# Mutating a nanobody against 5-(carboxyamino)imidazole ribonucleotide synthase

The target is 5-(carboxyamino)imidazole ribonucleotide synthase from Lactobacillales.

Target sequence: MKSNSEKGIILPPATIGIIGGGQLGQMMALAAKAMGYKVGVLDPMRDCPTSQVCDFQIVAEYTDHHALMQMAEQSDVLTYEFENVDLASLKVAQELVTIPQGTNLLAITGDRIREKNFLSSHEIPVTSYQVVEKPTDLEMAIAKLGYPSILKTSEGGYDGHGQQDINSEADLLAGQRLVAQAPCILEQRQNFTKELSVMVTRSREGIIQCFPVVENEHQHHILHQSIVPARVSQNVQDNARKIARKIAQGLELRGVLGIEFLC

Starting nanobody, numbered sequentially along the chain: QVQLQESGGGLVQAGGSLRLSCAASGSSLSLNSTGWYRQAPGKQRELLASILVSGKAYYADSVKDRFTISRDNAKNTVYLQINSLKPEDTAVYYCNSFFLDEGGEFESYWGQGTQVTVSS

Folding the sequences together gives this model.
């Protein structure tokens, strides 16, 4: 632990390592840079969005143990985006560097069923969903949720892998093949005009702050651009922040979390 | 340009030992973490050991009692001592390190591999 982290406070110009170089990583990097921190990012995409505002990038898969160790050693504190970071690797990194979120957050959010249970138990709105453990469960789940819906594996699938659109009876066989590989959830497909993101922080003292609401625009299922502030009403922005605060409290978040919304 | 070259593999009897070497040219191993991996036929490449810039070592549970990673900065070489070898250790062994490229990003560089074959 470096001397400027005495009492658990990391001060500029300390280095913050971010695992995940997408839009949420970029938002974290911008905030940290504005506060005078140095920032590194680990992401498999060379010149990822986050690297555009960082001091350095390590180009590697999120599951690359070796890369995670190097990032940890180059950082005074390490934080992560969700879902695709290898939990075992992150636990080893914890021995080298402080990870304010800990690893328990990933254990909850790394499984869609556990995540849905967490959100529901804290009265946070979720889309209608059904757990599909066996291929034979899929027809009943479809009958309950209707079309269109989307079938997702319970673990993995950060960038669209492990998903199957269920738009009609024609998709049933493909869906059953996905369930045969791993437990899934079926979610009711929502018609939405915009995707929003909110970055929320919670200090060890419990102080919660939200960053400006961001609008994400995708082309061909790939993030094309992010718009700050989002082009939605103040009521939508306020509600997104309210939900983000609720999630941060319920998780007992210590650090930073990015939350995506469909509206 | 940056290159990594493994050596020291070969055929060995079960219970034997080998010392694998990973020599770098075009960049320094002392500035980056270096890992040793292996890939057996039909299996995915697996990380065995890493040595950090600080010199601290990490080992996979499967090999932690038998393998030792070390670095000689003067020779720009990372070693993997592999002891008490078993037939299931038969694989191609690779080293990997991240080096800063001309674009200012750390990129993964791999050696060509060295074959280790353990006869029963």
């Amino acid at each position: 632990m470096k001397s400027n982290s005495e009492k658990g406070i990391i001060l500029p110009p300390a280095t913050i390592g971010i695992i995940g170089g997408g839009q949420l990583g970029q938002m974290m990097a911008l905030a940290a840079k504005a506060m005078g921190y140095k920032v590194g990012v680990l992401d498999p995409m060379r010149d990822c969005p986050t690297s555009q505002v960082c001091d350095f990038q390590i180009v590697a898969e999120y599951t690359d143990h070796h890369a995670l160790m190097q990032m940890a050693e180059q950082s005074d504190v390490l934080t992560y985006e969700f879902e695709n970071v290898d939990l075992a690797s992150l636990k080893v990194a914890q021995e080298l560097v402080t990870i304010p979120q800990g690893t328990n957050l990933l254990a909850i959010t790394g499984d869609r069923i556990r995540e849905k249970n967490f959100l529901s138990s804290h009265e946070i709105p979720v889309t209608s969903y059904q757990v599909v453990e066996k291929p034979t469960d899929l027809e009943m789940a479809i009958a309950k949720l209707g079309y269109p819906s989307i079938l997702k594996t319970s673990e993995g699938g950060y960038d669209g892998h492990g998903q199957q659109d269920i738009n009609s009876e024609a998709d049933l066989l493909a869906g059953q093949r996905l369930v045969a590989q791993a437990p899934c959830i079926l979610e009711q497909r929502q018609n939405f005009t915009k995707e929003l993101s909110v970055m929320v922080t919670r200090s060890r003292e419990g102080i919660i702050q939200c960053f400006p609401v961001v609008e994400n625009e995708h082309q061909h299922h790939i993030l094309h651009q992010s718009i700050v502030p989002a082009r939605v009403s103040q009521n939508v922005q306020d509600n997104a922040r309210k939900i983000a605060r609720k999630i941060a409290q319920g998780l007992e978040l210590r650090g930073v979390l990015g939350i995506e919304f469909l509206c | 340009q940056v290159q990594l070259q493994e050596s020291g593999g070969g055929l060995v009897q079960a219970g034997g030992s080998l010392r694998l070497s990973c020599a770098a040219s075009g960049s320094s191993l002392s500035l980056n973490s270096t890992g040793w991996y292996r890939q057996a036929p039909g299996k995915q490449r697996e990380l065995l050991a890493s040595i950090l810039v600080s010199g601290k070592a990490y080992y996979a549970d499967s090999v932690k009692d038998r393998f030792t990673i070390s670095r000689d900065n003067a020779k720009n070489t990372v070693y993997l001592q592999i002891n008490s070898l078993k037939p299931e250790d038969t694989a191609v062994y690779y080293c990997n390190s991240f080096f800063l490229d001309e674009g200012g990003e750390f990129e993964s560089y791999w050696g060509q591999g060295t074959q280790v074959t353990v006869s029963s």

All structures and binding effects here are computed rather than measured, so they may be mistaken.

## V53M/S108N

The first design, V53M/S108N, comes out level with the starting nanobody in the prediction, so the start remains the baseline.

In CDR2, binder Val53 hydrogen-bonds to target Glu73 through its backbone. Met53 keeps that bond and lays its longer side chain against target Glu73 and Gln74. In CDR3, binder Ser108 only grazes target Val59, and Asn108 is similarly peripheral. Extra contact does not automatically make a better design.

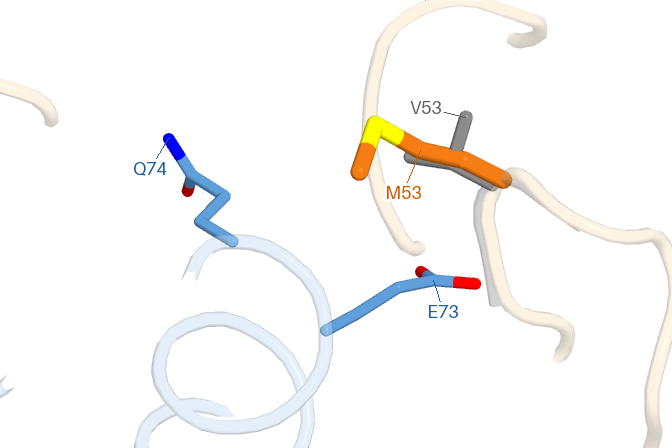
V53M beside target Glu73 and Gln74, with the old side chain in gray, the new one in orange and target residues in blue. Only one of the repeated predictions is pictured each time, with dashes for its possible hydrogen bonds; some don't hold up in repeat predictions, and the text doesn't count them.

## S33V

S33V, in CDR1, also ties with the baseline and is not kept.

Binder Ser33 rests on target His66 and makes backbone hydrogen bonds to His66 and Gln70. Valine preserves these and extends the packing along the target helix to Met69, Gln70 and Glu73. Meanwhile, binder Thr34 loses its backbone bond to target His66, and some CDR3 packing disappears. The gains and losses may simply cancel.

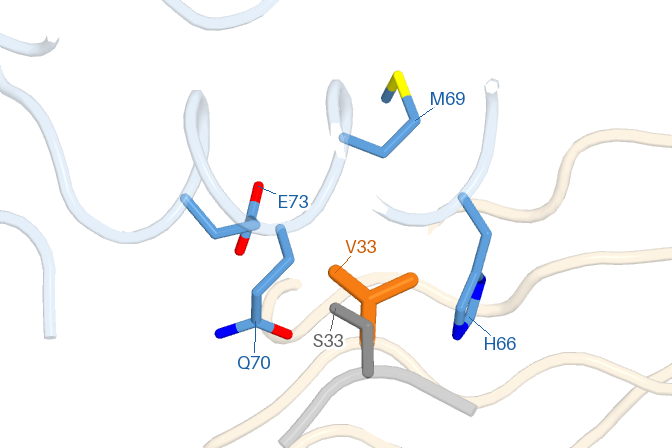
S33V with target His66, Met69, Gln70 and Glu73.

## Y58F/G104N

With Y58F/G104N, the design comes out ahead in the prediction and becomes the baseline.

Binder Tyr58, in CDR2, only brushes target His65. Phenylalanine, the same ring without the hydroxyl, packs against target Val92, a natural partner for a nonpolar side chain. In CDR3, binder Gly104 scarcely meets the target, whereas Asn104 lies against target Asp55 and Phe56 and forms a backbone-to-backbone hydrogen bond with Gln57, extending the loop's pairing with a target strand. Either mutation could be responsible, since they arrive together.

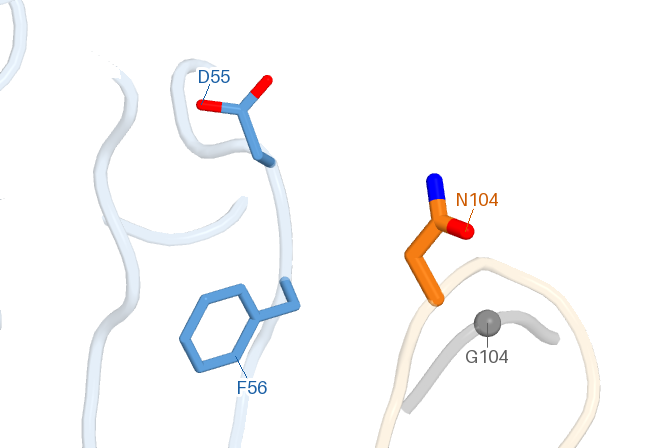
G104N next to target Asp55 and Phe56.

## F58V

F58V puts the design behind the new baseline in the prediction, and Phe58 stays.

Binder Val58 loses the ring's contact with target Val92 and only skims target His65. As a lone mutation, this is easier to interpret: being hydrophobic is apparently not enough here, and the side chain probably also needs reach.

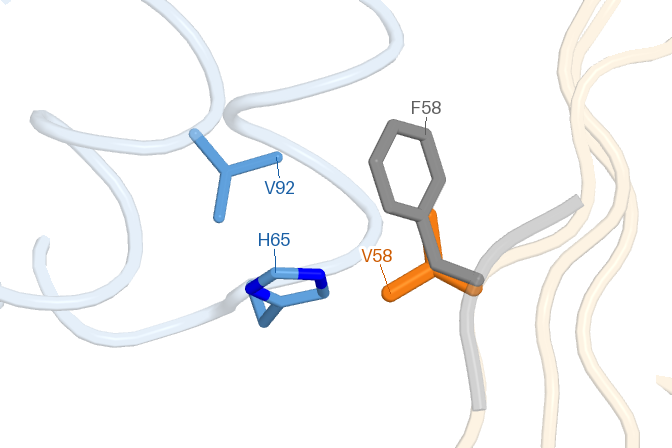
F58V with target His65 and Val92.

## T34V/F58L

The prediction places T34V/F58L about even with the baseline, which is unchanged.

Binder Leu58 retains the contact with target Val92 and also meets target Met69. This fits the idea of reach, as leucine extends one carbon farther than valine. In CDR1, binder Val34 makes the same backbone hydrogen bond to target His66 as Thr34, an interaction that does not use the threonine hydroxyl.

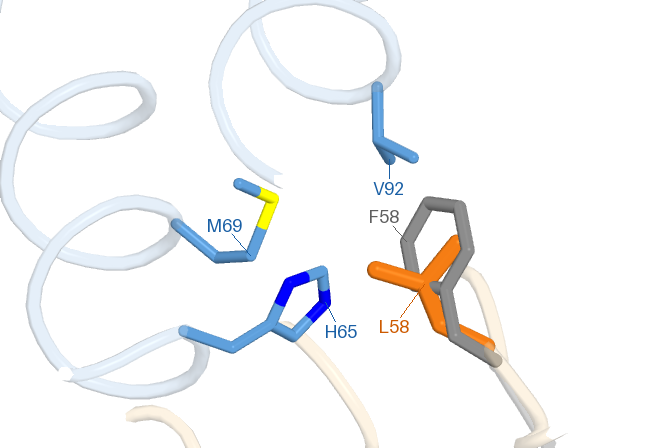
F58L among target His65, Met69 and Val92.

## S50N/F98W

S50N/F98W comes out behind in the prediction and is dropped.

Binder Ser50, in CDR2, has no consistent target contact, while Asn50 presses on target His66. In CDR3, binder Phe98 sits against target Ile58, Ala60, His66 and Ala67, and the larger tryptophan adds Val59 and Gln70. However, hydrogen bonds are lost between binder Thr34 and target His66 and between binder Ser54 and target Glu73. Added bulk may disturb the fit along the helix, though neither mutation can be blamed alone.

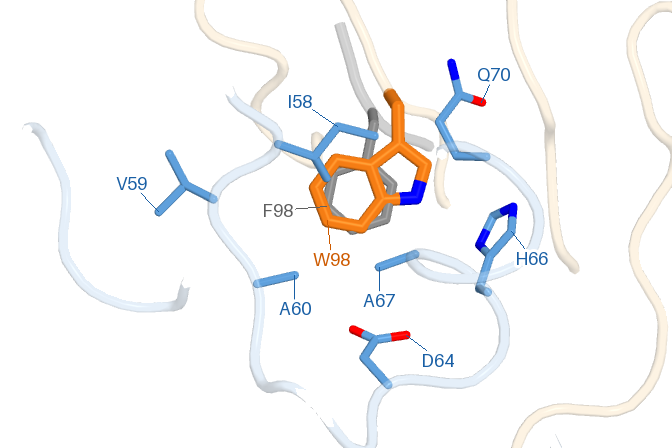
F98W with target Ile58, Val59, Ala60, Asp64, His66, Ala67 and Gln70.

## N32Y/S33T

The CDR1 pair N32Y/S33T falls behind the baseline in the prediction and is set aside.

Binder Tyr32 hardly reaches target Gln70, just like the baseline's asparagine, so the large ring finds little use. Binder Thr33 packs against target His66 and Gln70 but lacks serine's side-chain hydrogen bond to His66. Farther away, binder Ser54 loses its bonds to target Glu73, while binder Lys56 gains a salt bridge to target Glu95. The new contacts apparently do not make up for the lost ones.

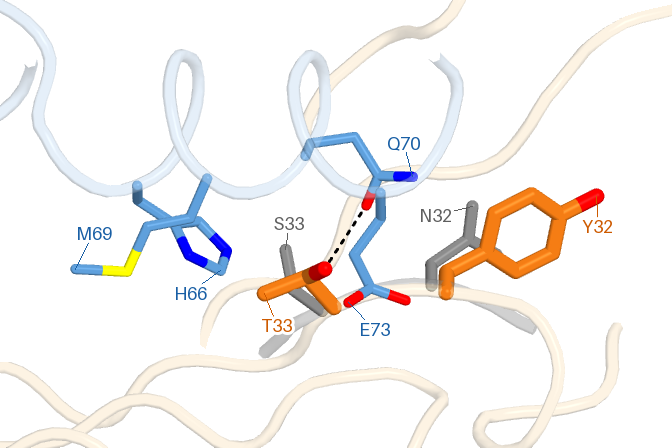
N32Y and S33T with target His66, Met69, Gln70 and Glu73.

## E105I/F106Y

E105I/F106Y, in CDR3, moves ahead in the prediction, and both mutations join the baseline.

Binder Glu105 has mixed surroundings: it forms a salt bridge with target Arg46 and a hydrogen bond to the backbone of target Asp47, but sits near that aspartate's negative charge. Isoleucine gives up those bonds and a contact with target Val59, yet still leans on Arg46 and removes the repulsion.

Binder Tyr106 preserves phenylalanine's packing against target Phe56, Ile58 and Gln74 and its backbone pairing with Gln57 and Val59. Relief of the charge conflict is a plausible explanation, although the new hydroxyl could also contribute.

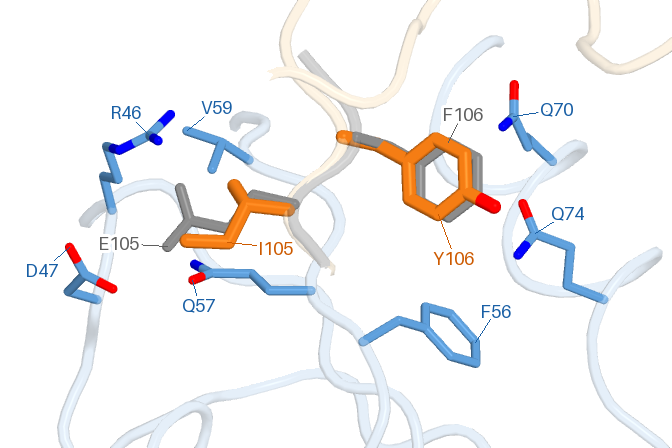
E105I and F106Y with target Arg46, Asp47, Phe56, Gln57, Val59, Gln70 and Gln74.

## L29A

The single mutation L29A comes out ahead in the prediction and is carried forward.

Neither leucine nor alanine at this CDR1 position makes a lasting target contact, so direct contacts do not explain the result. Elsewhere, binder Tyr37 gains packing with target His66 and binder Leu52 with target Gln70. Binder Ser33 rearranges its bonding to His66, and some other contacts lapse. The smaller side chain may let the loop settle differently.

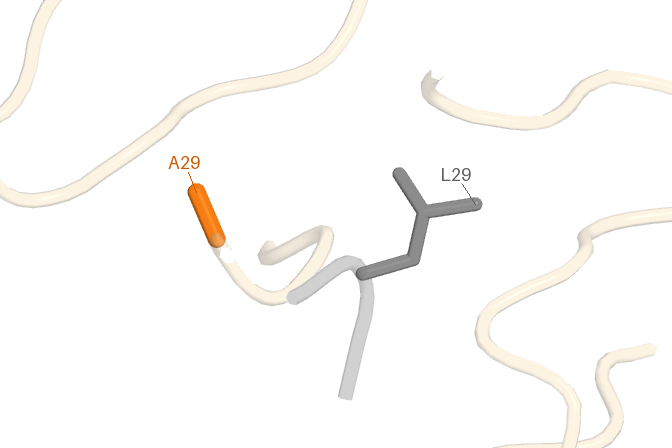
L29A, with the old binder laid onto the new pose and no target residue near enough to draw.

## N32V/E107F

N32V/E107F lands behind in the prediction, leaving the baseline as it is.

Binder Val32 turns a glancing contact with target Gln70 into packing. In CDR3, binder Phe107 covers target Arg46 and Val59 as Glu107 does, but cannot form the salt bridge to Arg46. Losing that charge pair is a likely cost, though it is not tested alone. Unlike binder Glu105, this glutamate shows no conflict with a nearby negative charge.

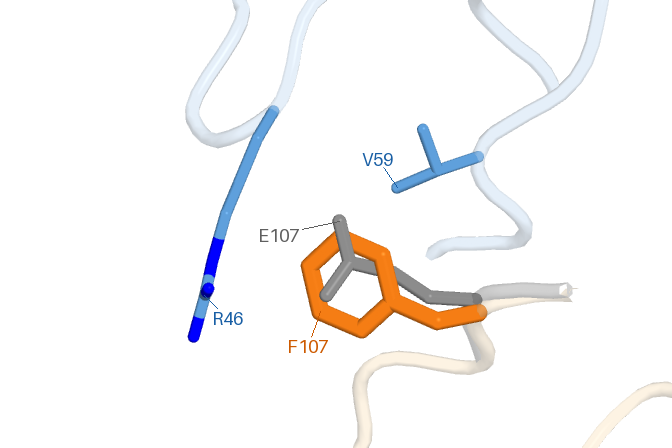
E107F beside target Arg46 and Val59.

## V53M

On its own, V53M comes out neither ahead nor behind, and the baseline keeps valine.

In this background, both binder Val53 and Met53 make only fleeting contact with target Glu73. Together with the first design, this suggests that methionine's extra length offers little here.

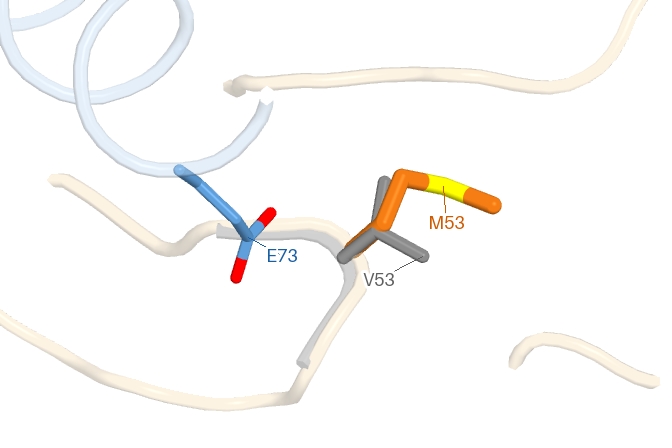
V53M near target Glu73.

## G35L/S54G

The prediction puts G35L/S54G behind the baseline, so neither mutation is retained.

In CDR1, binder Leu35 packs against target His66, which glycine hardly touches. At the same time, His66 loses its hydrogen bonds from binder Ser33 and its packing with binder Tyr37, suggesting crowding. In CDR2, removing the hydroxyl of binder Ser54 leaves Gly54 bonding to target Glu73 through the backbone instead. Either change could account for the decline.

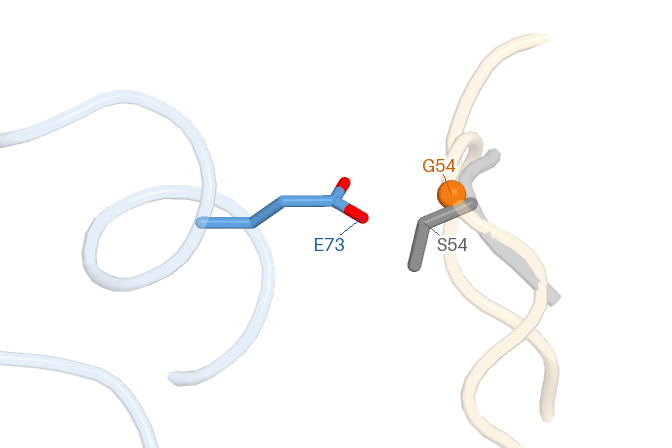
S54G beside target Glu73.

## L52V/Y106I

L52V/Y106I also comes out behind in the prediction and is discarded.

In CDR2, binder Val52 keeps leucine's contacts with target Met69 and Glu73 but trades Gln70 for Leu96. Binder Ile106 maintains the backbone pairing and still touches target Phe56 and Ile58. It loses both the packing and the hydrogen bond that Tyr106 makes with target Gln74 in the current baseline. Both side chains shrink, and either may now be too short to span its patch.

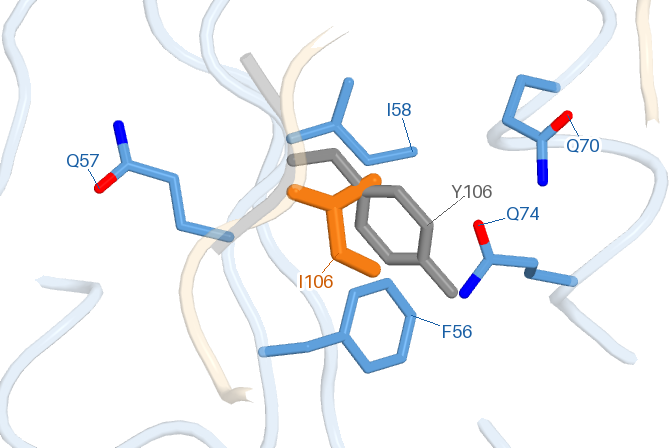
Y106I with target Phe56, Gln57, Ile58, Gln70 and Gln74.

## S33T

Taken alone, S33T finishes behind the baseline in the prediction, and serine stays.

The hydroxyl of binder Ser33 bonds to both the backbone and the side chain of target His66. Threonine's hydroxyl bonds to target Gln70 instead, leaving this residue with a backbone bond and packing at His66. Binder Tyr37, Leu47 and Ser50 lose packing around target His65 and His66, although new hydrogen bonds appear elsewhere. Because the similarly shaped valine is tolerated in the starting nanobody, branching alone is an unlikely explanation. The cost more probably comes from rearranging this baseline's contacts around His66.

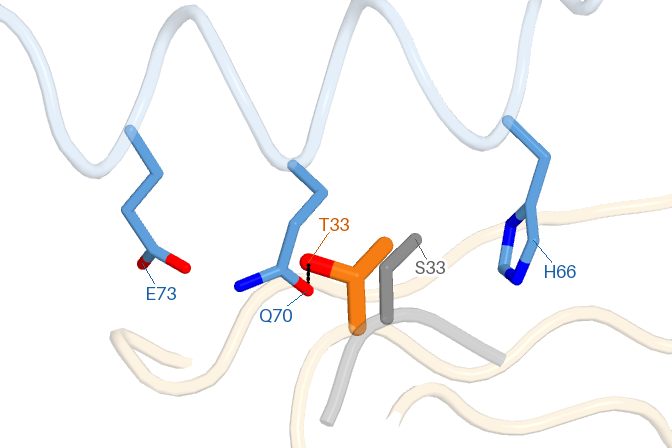
S33T with target His66, Gln70 and Glu73.

## The final design

The best design carries L29A/Y58F/G104N/E105I/F106Y. It comes out far ahead of the start in the prediction, and its interface is modelled with confidence.

Final sequence: QVQLQESGGGLVQAGGSLRLSCAASGSSASLNSTGWYRQAPGKQRELLASILVSGKAFYADSVKDRFTISRDNAKNTVYLQINSLKPEDTAVYYCNSFFLDEGNIYESYWGQGTQVTVSS

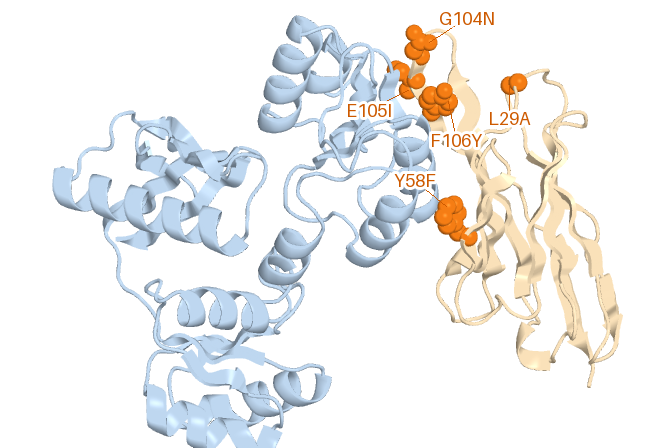
The whole final complex, with the target in pale blue, the binder in pale orange and side chains that differ from the start as orange spheres.

## What this target wants from a binder

The predictions favor a CDR3 that pairs its backbone with the target strand at Gln57 and Val59, here through binder Asn104 and Tyr106. An aromatic side chain at binder position 106 reaches target Gln74, while binder Phe98 bridges the strand and the neighboring helix. Around target Arg46, the favored binder keeps Asp101 and Glu107 as salt-bridge partners and has an uncharged residue at 105, where glutamate lies close to target Asp47.

Along the target helix, the predictions favor small binder residues near His66, namely Ser33, Gly35 and Ser50, supported by packing from Tyr37 and a hydrogen bond from Asn96. Binder Leu52 covers target Met69 and Gln70, and binder Ser54 offers a hydroxyl to target Glu73. Binder position 58 appears to need a nonpolar side chain long enough to reach target Val92, such as phenylalanine or leucine. Away from the contact surface, alanine is preferred to leucine at binder position 29.

The clearest things to avoid in the binder are valine at 58 and threonine at 33. With less certainty, because the mutations come in pairs, the predictions also disfavor adding bulk around target His66, shrinking binder residues 52 and 106, and giving up the salt bridge from binder Glu107.